Editing a nanobody against an S1 motif domain-containing protein

The nanobody covers a surface of strands and loops on an S1 motif domain-containing protein from Planctomycetota. Two phenylalanines, a leucine and a histidine lie there among charged side chains, along with a loop bearing a tyrosine.

Target sequence: MIKGIQEQTGTTIEVEEDGTIYISCLGGDGHLRAREIIESITQPPEVGRIYEQAKVVSVKDFGVFVEIVPGVEGLCHISELSEGYVKNVEDVCKMGDLISVKLILIDDQGRLKLSRKAALIETKKKQKPEEK

Starting nanobody: DVQLQESGGGSVQAGGSLTLSCTASGLGYYNNLMGWYRQAPGKERELIATIDSDGTTYYKDSVQGRFIITRDNTGDNTKSTVTLQMNRLKPEDTAVYYCNTFDIYLRRETWGQGTRVTVSS

Predicted complex (target, then binder):
């Protein structure tokens, strides 16, 4: 599938372990066509996955909307922004920030529930092994 | 269009209780995030409690343990009633209380007209 898209669009497509897809070409606009094809067949977001470098695209009193991949947004509720109590969303997140969030639930209405708290906890486990 | 009907405000002595109610109708195909805000005299409006359709709640620390938000989604998800039980009221709880709903799919916010709560010392 990726090989066919690369041939059809004249691009190089790389997929990292975290699911990040890099599309490049030497010239022209083949990367735009390849992206459109990939987006049209991309699997739904996966519960349990951490999305690093996700962009805060809207800030509300009750949380932030975060773009985890192009065209796909979820809500990180104020209760999920930090390990501790958050008094105001603006104290933790600002418009345009790049943050790590974990997709913790896709509800029965298709809403993506994100957690910065869960992502922070999981990152600490990777950086601080049990026996130090 | 989403319409909000608020009720339950009034005056009470410190230590007393009040219950606010907010019925949202016209919600469309999806449940909304609902909550309560308040605006004390001379202050900015602040979020004090939210409740998601799955029952997940958030409380500002100033009301944690005293206020209880509950939500009842009736019918075919076109009507929701949110209740704020306010216990052990203090004079600093005096404010206009606003019901809020946010349609997460449409990214549209709707506000109630406000319900005055006065707590006398």
């Amino acid at each position: 599938m990726i090989k066919g898209i690369q041939e059809q669009t004249g691009t190089t497509i790389e997929v990292e372990e975290d699911g990040t897809i890099y599309i490049s070409c030497l010239g022209g606009d083949g990367h735009l066509r390849a992206r459109e094809i990939i987006e049209s067949i991309t699997q739904p977001p996966e519960v349990g996955r951490i999305y690093e470098q996700a962009k805060v695209v809207s800030v509300k009193d009750f949380g932030v909307f975060v773009e985890i991949v192009p065209g796909v947004e979820g809500l990180c509720h104020i209760s999920e922004l930090s390990e501790g109590y958050v008094k105001n969303v603006e104290d933790v997140c600002k418009m345009g920030d790049l943050i790590s969030v974990k997709l913790i639930l896709i509800d029965d209405q298709g809403r993506l529930k994100l957690s910065r708290k869960a992502a922070l906890i999981e990152t600490k486990k990777k950086q601080k092994p049990e026996e130090k | 269009d989403v319409q909000l009907q608020e009720s339950g405000g009034g005056s009470v002595q410190a230590g007393g209780s009040l219950t606010l109610s907010c019925t949202a109708s016209g919600l469309g195909y999806y449940n909304n995030l609902m909550g309560w805000y308040r605006q004390a005299p001379g202050k900015e409006r602040e979020l004090i409690a939210t409740i998601d359709s799955d029952g997940t709640t958030y409380y500002k620390d100033s009301v944690q343990g005293r206020f209880i938000i509950t939500r009842d989604n009736t019918g075919d998800n076109t009507k929701s009633t949110v209740t704020l039980q306010m216990n052990r009221l203090k004079p600093e709880d005096t404010a206009v209380y606003y019901c809020n709903t946010f349609d997460i799919y449409l990214r549209r916010e709707t506000w109630g007209q406000g319900t005055r709560v006065t707590v006398s010392s």

Residues are numbered sequentially along each chain, without an antibody numbering scheme. All structures and binding changes here come from a model's prediction for each variant, and none is measured. Each mutant is built on the baseline, the best design so far, and compared with it.

1. The edits p.Tyr58Val and p.Ile104Leu come together. In CDR2, Tyr58 rests against target Ile78 and Tyr85 and hydrogen-bonds to the Val86 backbone; in CDR3, Ile104 contacts target Phe65, Leu75 and Arg111. For this mutant, we'd expect binding to be far weaker than the baseline's. No reliable placement on the target emerges, so neither edit can be singled out.

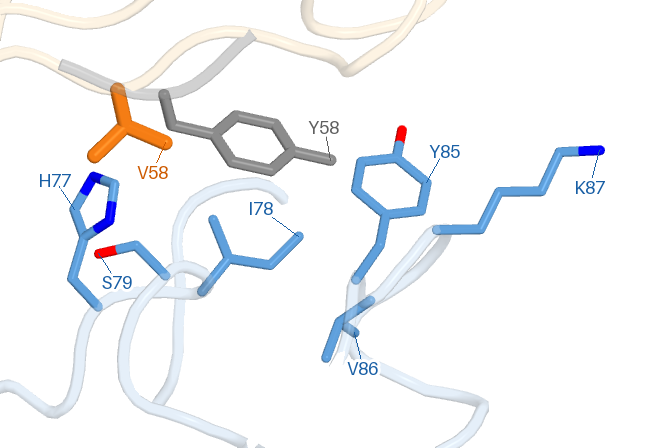
The p.Tyr58Val site, with the old side chain gray, the new one orange, and target residues including Ile78, Tyr85 and Val86 blue. Here and below, any dashes link polar atoms that lie close in one sampled model; the discussion ignores those that don't recur across predictions.

2. This mutant combines p.Tyr30Trp, at a CDR1 tyrosine touching target Gln109, with p.Tyr58Gly, which removes the side chain meeting target Ile78, Tyr85 and Val86. Predicted recognition of the target is much poorer. The complex is too uncertain to interpret, although the replacement of Tyr58 in both mutants so far suggests that it matters.

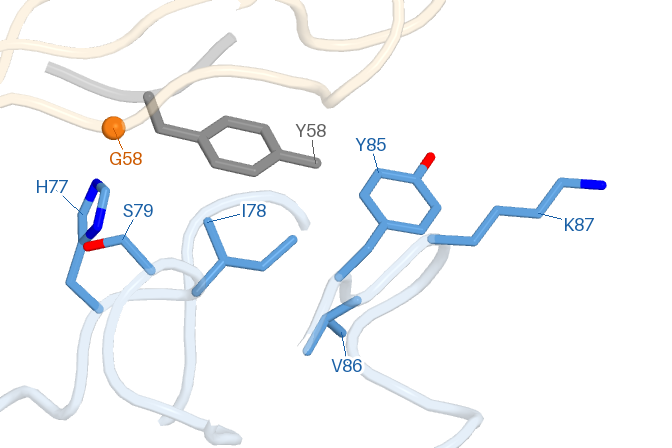
The p.Tyr58Gly site beside target Ile78, Tyr85 and Val86.

3. The edit p.Asp52Phe replaces a CDR2 aspartate that forms salt bridges with target Arg111 and Lys113. The resulting binder should, by prediction, bind far less avidly than the baseline. The ring lies against target His77 and Lys113, while binder Leu33 loses contact with that histidine. Added packing probably cannot repay the lost charge pairing.

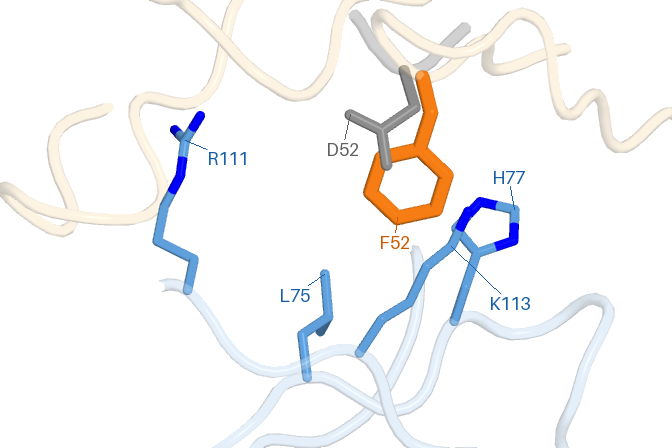
The p.Asp52Phe site with target His77, Arg111 and Lys113.

4. In CDR3, p.Arg107Lys changes a residue that leans on target Phe65 and pairs with Glu73. With this edit, the complex is expected to form about as readily as before. Lysine keeps both interactions, suggesting that either long, positive side chain serves. The baseline retains arginine.

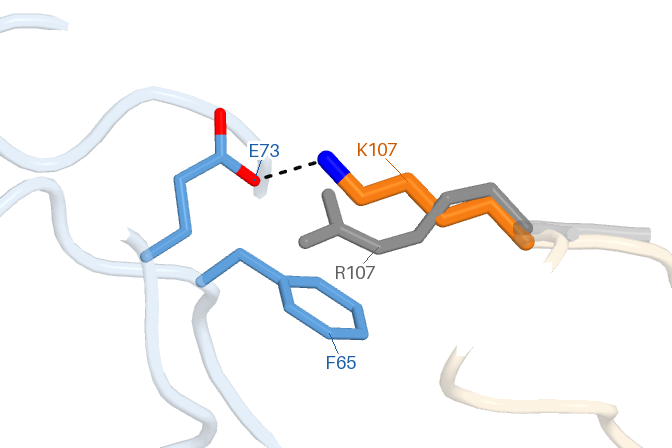
The p.Arg107Lys site with target Phe65 and Glu73.

5. The edit p.Tyr58Phe removes the hydroxyl from the tyrosine that contacts target Ile78 and Tyr85 and bonds to the Val86 backbone. As a result, predicted affinity decreases. The ring now meets target His77, Ile78 and Ser79, without the hydrogen bond or the Tyr85 contact. The hydroxyl likely anchors it to that loop.

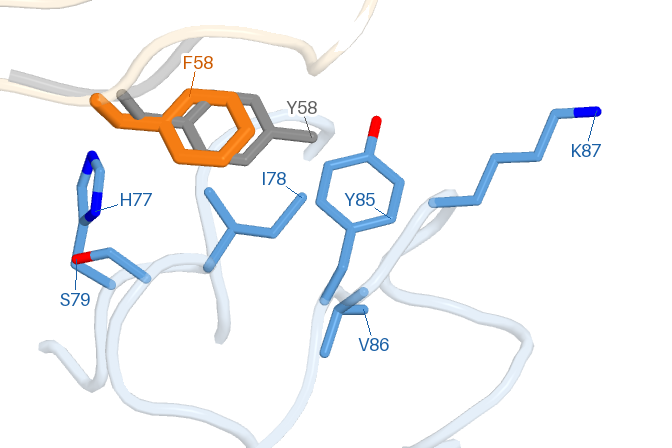
The p.Tyr58Phe site among target His77, Ile78, Ser79, Tyr85 and Val86.

6. In CDR2, p.Thr50Ser trims a methyl group from a residue hydrogen-bonded to target His77. For this mutant, we'd expect stronger binding than the baseline's. Serine makes the same bond, so the contacts do not explain the gain. The edit joins the baseline.

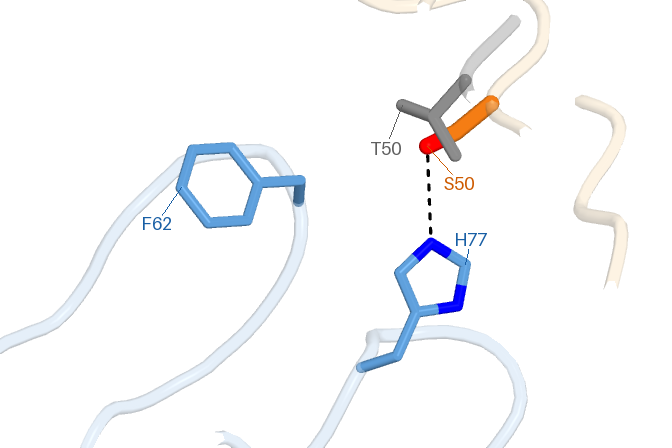
The p.Thr50Ser site with target Phe62 and His77.

7. The edit p.Thr56Glu puts a longer, acidic side chain in CDR2, where threonine only grazes target His77, Ser79, Glu80 and Lys113. Modelled recognition of the target is much poorer. The new carboxylate sits near target Glu80, and repulsion between the two negative charges is the likely cause.

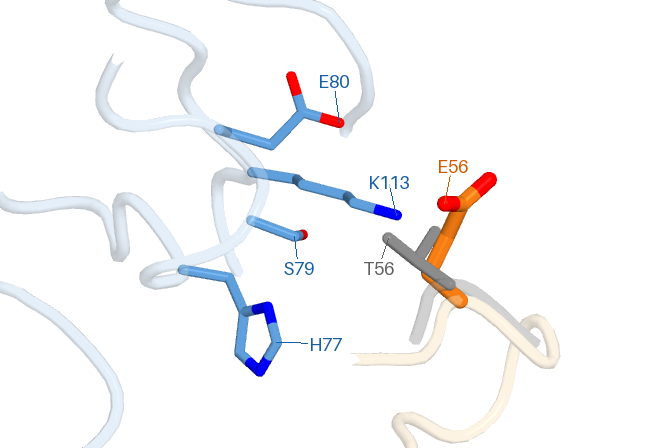
The p.Thr56Glu site near target His77, Ser79, Glu80 and Lys113.

8. With p.Ile51Gln, a polar side chain replaces a CDR2 isoleucine that has no consistent target contact. This binder is predicted to bind more avidly than the baseline. Glutamine merely brushes target His77, but binder Asp52 now packs against that histidine while binder Leu33 ceases to, and binder Asp54 gains packing with target Lys113. The benefit may be indirect, through a resettling of CDR2. The edit is carried forward.

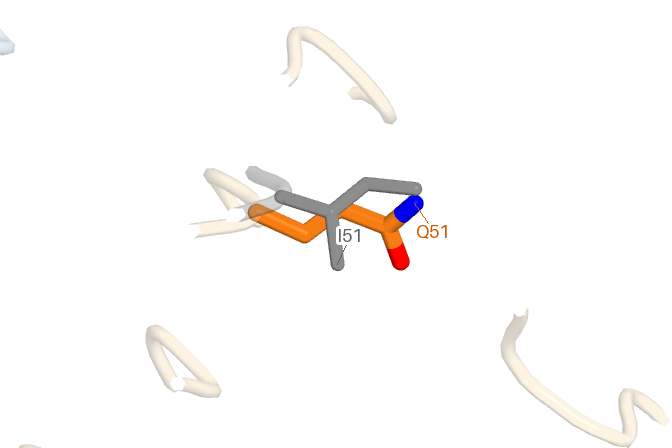
The p.Ile51Gln site, with no target residue near enough to draw.

9. Next, p.Asn31Leu accompanies the reversion p.Ser50Thr. Asn31 in CDR1 lightly touches target Asp107 and Gln109, and Ser50 bonds to target His77. With these edits, the complex is expected to form less readily. Leucine finds no lasting contact, threonine only skims target Phe62, His77 and Ile78, and binder Asp54 loses its packing with target Lys113. Lost polar contacts may be responsible, but the two edits' effects cannot be separated here.

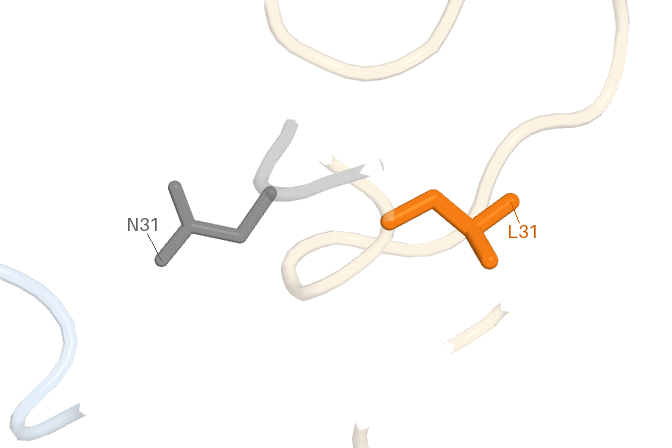
The p.Asn31Leu site, with the old binder laid onto the new pose and no target residue near enough to draw.

10. In CDR1, p.Leu33Phe enlarges a residue nestled against target Phe62 and Leu75. Computed affinity falls sharply. The ring touches target Leu75 and His77 but leaves Phe62. Binder Asp52 also loses its packing with target His77, and binder Asp61 loses a hydrogen bond to target Tyr85. The ring is probably too bulky for this space.

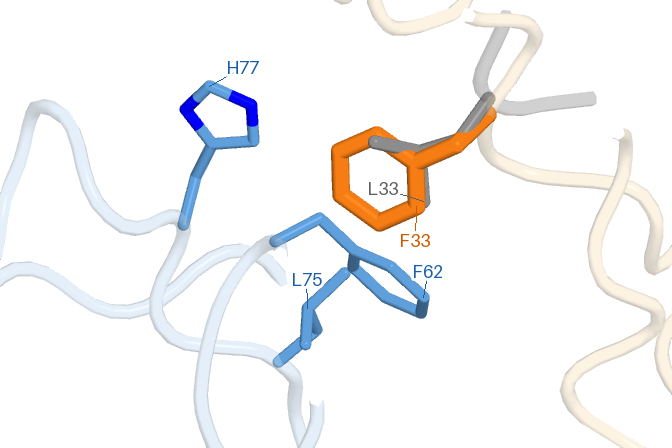
The p.Leu33Phe site with target Phe62, Leu75 and His77.

11. The edit p.Phe102Tyr adds a hydroxyl to the CDR3 ring that lies against target Lys60, Phe62 and Phe65. We'd expect binding on par with the baseline's. All these contacts persist, so the ring appears to do the work while the hydroxyl is simply tolerated. Phenylalanine stays.

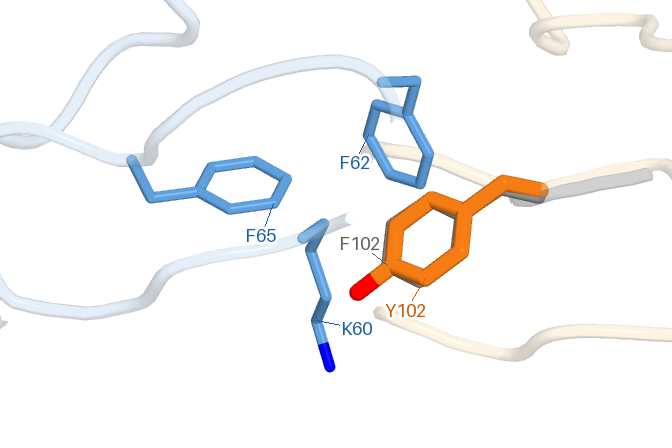
The p.Phe102Tyr site with target Lys60, Phe62 and Phe65.

12. With p.Tyr58Met, a flexible side chain replaces the tyrosine, which contacts target Ile78 and Tyr85 and now bonds to the backbone of both Val86 and Lys87. Predicted recognition is far poorer. Methionine keeps only the Ile78 contact. Binder Asp61 loses a hydrogen bond to target Tyr85, although binder Tyr37 gains one to the target's own Asp61. Hydrophobicity alone seems a poor substitute for a ring tipped with a hydroxyl.

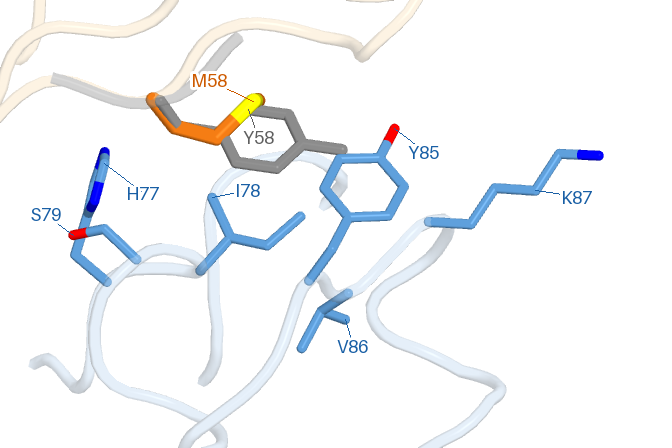
The p.Tyr58Met site beside target Ile78, Tyr85, Val86 and Lys87.

13. This mutant pairs p.Leu33Val with p.Tyr105Phe. Leu33 contacts target Phe62 and Leu75, while Tyr105 in CDR3 lies along target Gln109 and Arg111. The binder should bind more avidly than the baseline, according to the prediction. Valine retains only the Phe62 contact, and phenylalanine adds target Gly110 to the tyrosine's partners. A closer fit of the ring or less crowding at position 33 could contribute, but neither edit is tested alone. Both enter the baseline.

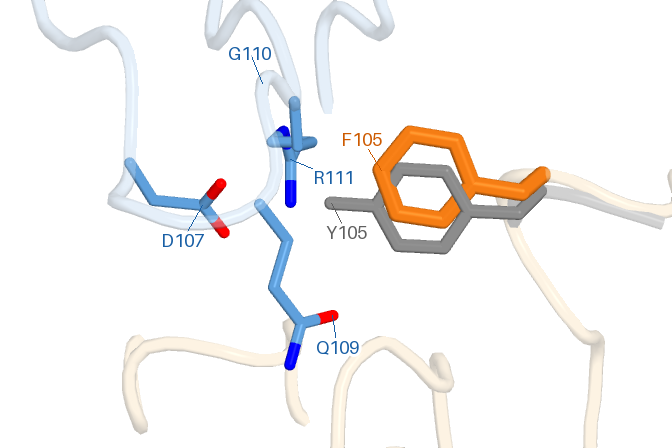
The p.Tyr105Phe site with target Gln109, Gly110 and Arg111.

14. The edit p.Phe102Leu puts a smaller, branched side chain in place of the ring touching target Lys60, Phe62 and Phe65. The complex is predicted to form less readily. Leucine reaches both phenylalanines but misses the lysine. Binder Asn31 also loses a hydrogen bond to target Asp107, and binder Phe105 parts from target Gly110. Since tyrosine is tolerated here, a broad aromatic face likely matters.

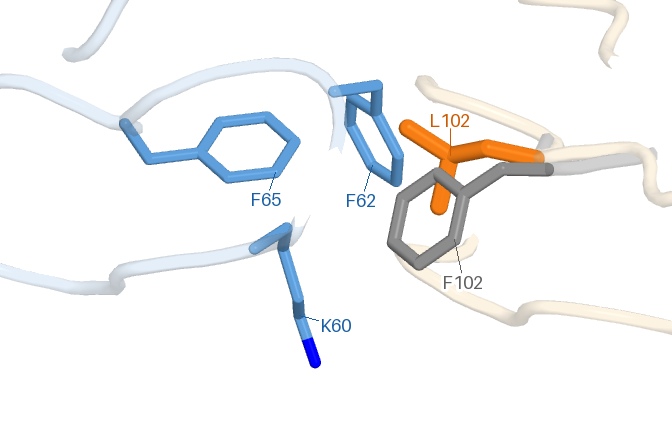
The p.Phe102Leu site with target Lys60, Phe62 and Phe65.

15. With p.Asp52Tyr, a neutral ring replaces the aspartate that now rests on target His77 and pairs with Arg111. As a result, modelled affinity decreases. Tyrosine contacts target Leu75, His77 and Lys113, but the salt bridge disappears. So do hydrogen bonds from binder Asn31 and Ser53 to target Asp107 and Arg111, respectively, and binder Phe105's contact with target Gln109. As with phenylalanine, a large ring seems to suit this basic patch less than a small acid does.

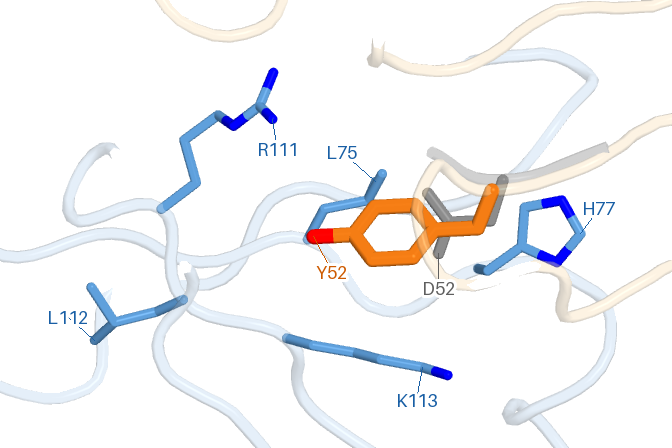
The p.Asp52Tyr site with target Leu75, His77, Arg111 and Lys113.

16. The reversion p.Ser50Thr, this time alone, restores a methyl group to the residue bonded to target His77. We'd expect binding about equal to the baseline's. Threonine keeps the bond and packs against target Phe62 and His77. Serine stays, though its earlier advantage apparently depends on the surrounding residues.

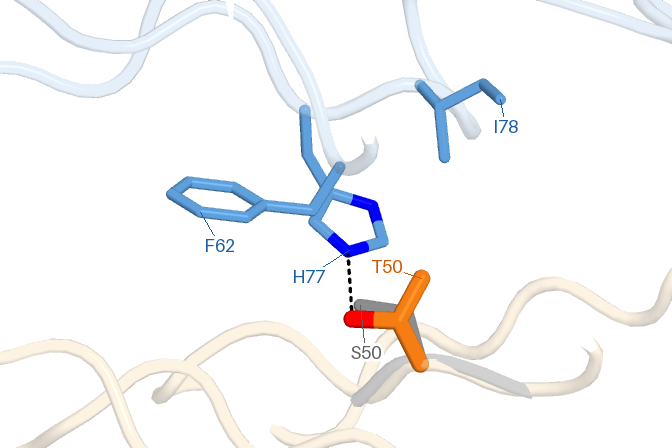
The p.Ser50Thr site with target Phe62, His77 and Ile78.

The best design overall is mutant 13, carrying p.Leu33Val, p.Thr50Ser, p.Ile51Gln and p.Tyr105Phe. Its predicted binding is far stronger than the starting nanobody's, and its interface is modelled with confidence.

Final sequence: DVQLQESGGGSVQAGGSLTLSCTASGLGYYNNVMGWYRQAPGKERELIASQDSDGTTYYKDSVQGRFIITRDNTGDNTKSTVTLQMNRLKPEDTAVYYCNTFDIFLRRETWGQGTRVTVSS

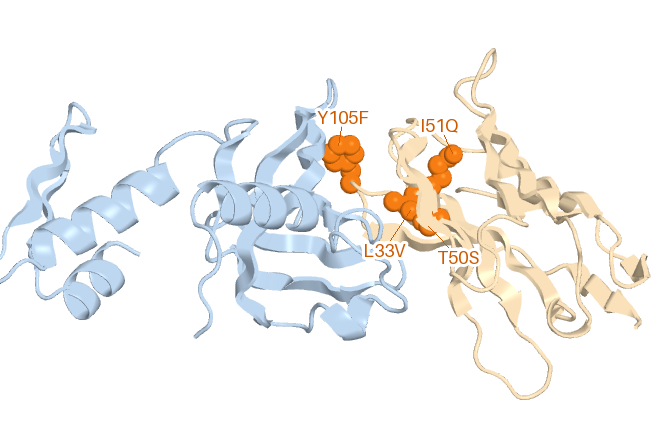
The whole final complex, with the target pale blue, the binder pale orange, and side chains that differ from the start as orange spheres.

Against this target, the predictions favor a CDR2 with well-matched polar contacts. Binder position 58 calls for tyrosine, whose ring meets target Ile78 and Tyr85 while its hydroxyl reaches the loop backbone. Aspartate suits position 52, opposite target Arg111, with binder Asp54 pairing with target Lys113 nearby. A small hydroxyl-bearing residue at 50 bonds to target His77, and glutamine is preferred to isoleucine at 51 despite little direct contact.

Elsewhere in the binder, the predictions favor an aromatic ring at 102, against target Lys60, Phe62 and Phe65, and valine at 33 together with phenylalanine at 105. Either arginine or lysine at 107 complements target Glu73. They argue against stripping position 58 of its ring or hydroxyl, putting an aromatic ring at 33 or 52, reducing 102 to leucine, and placing a negative charge at 56, beside target Glu80.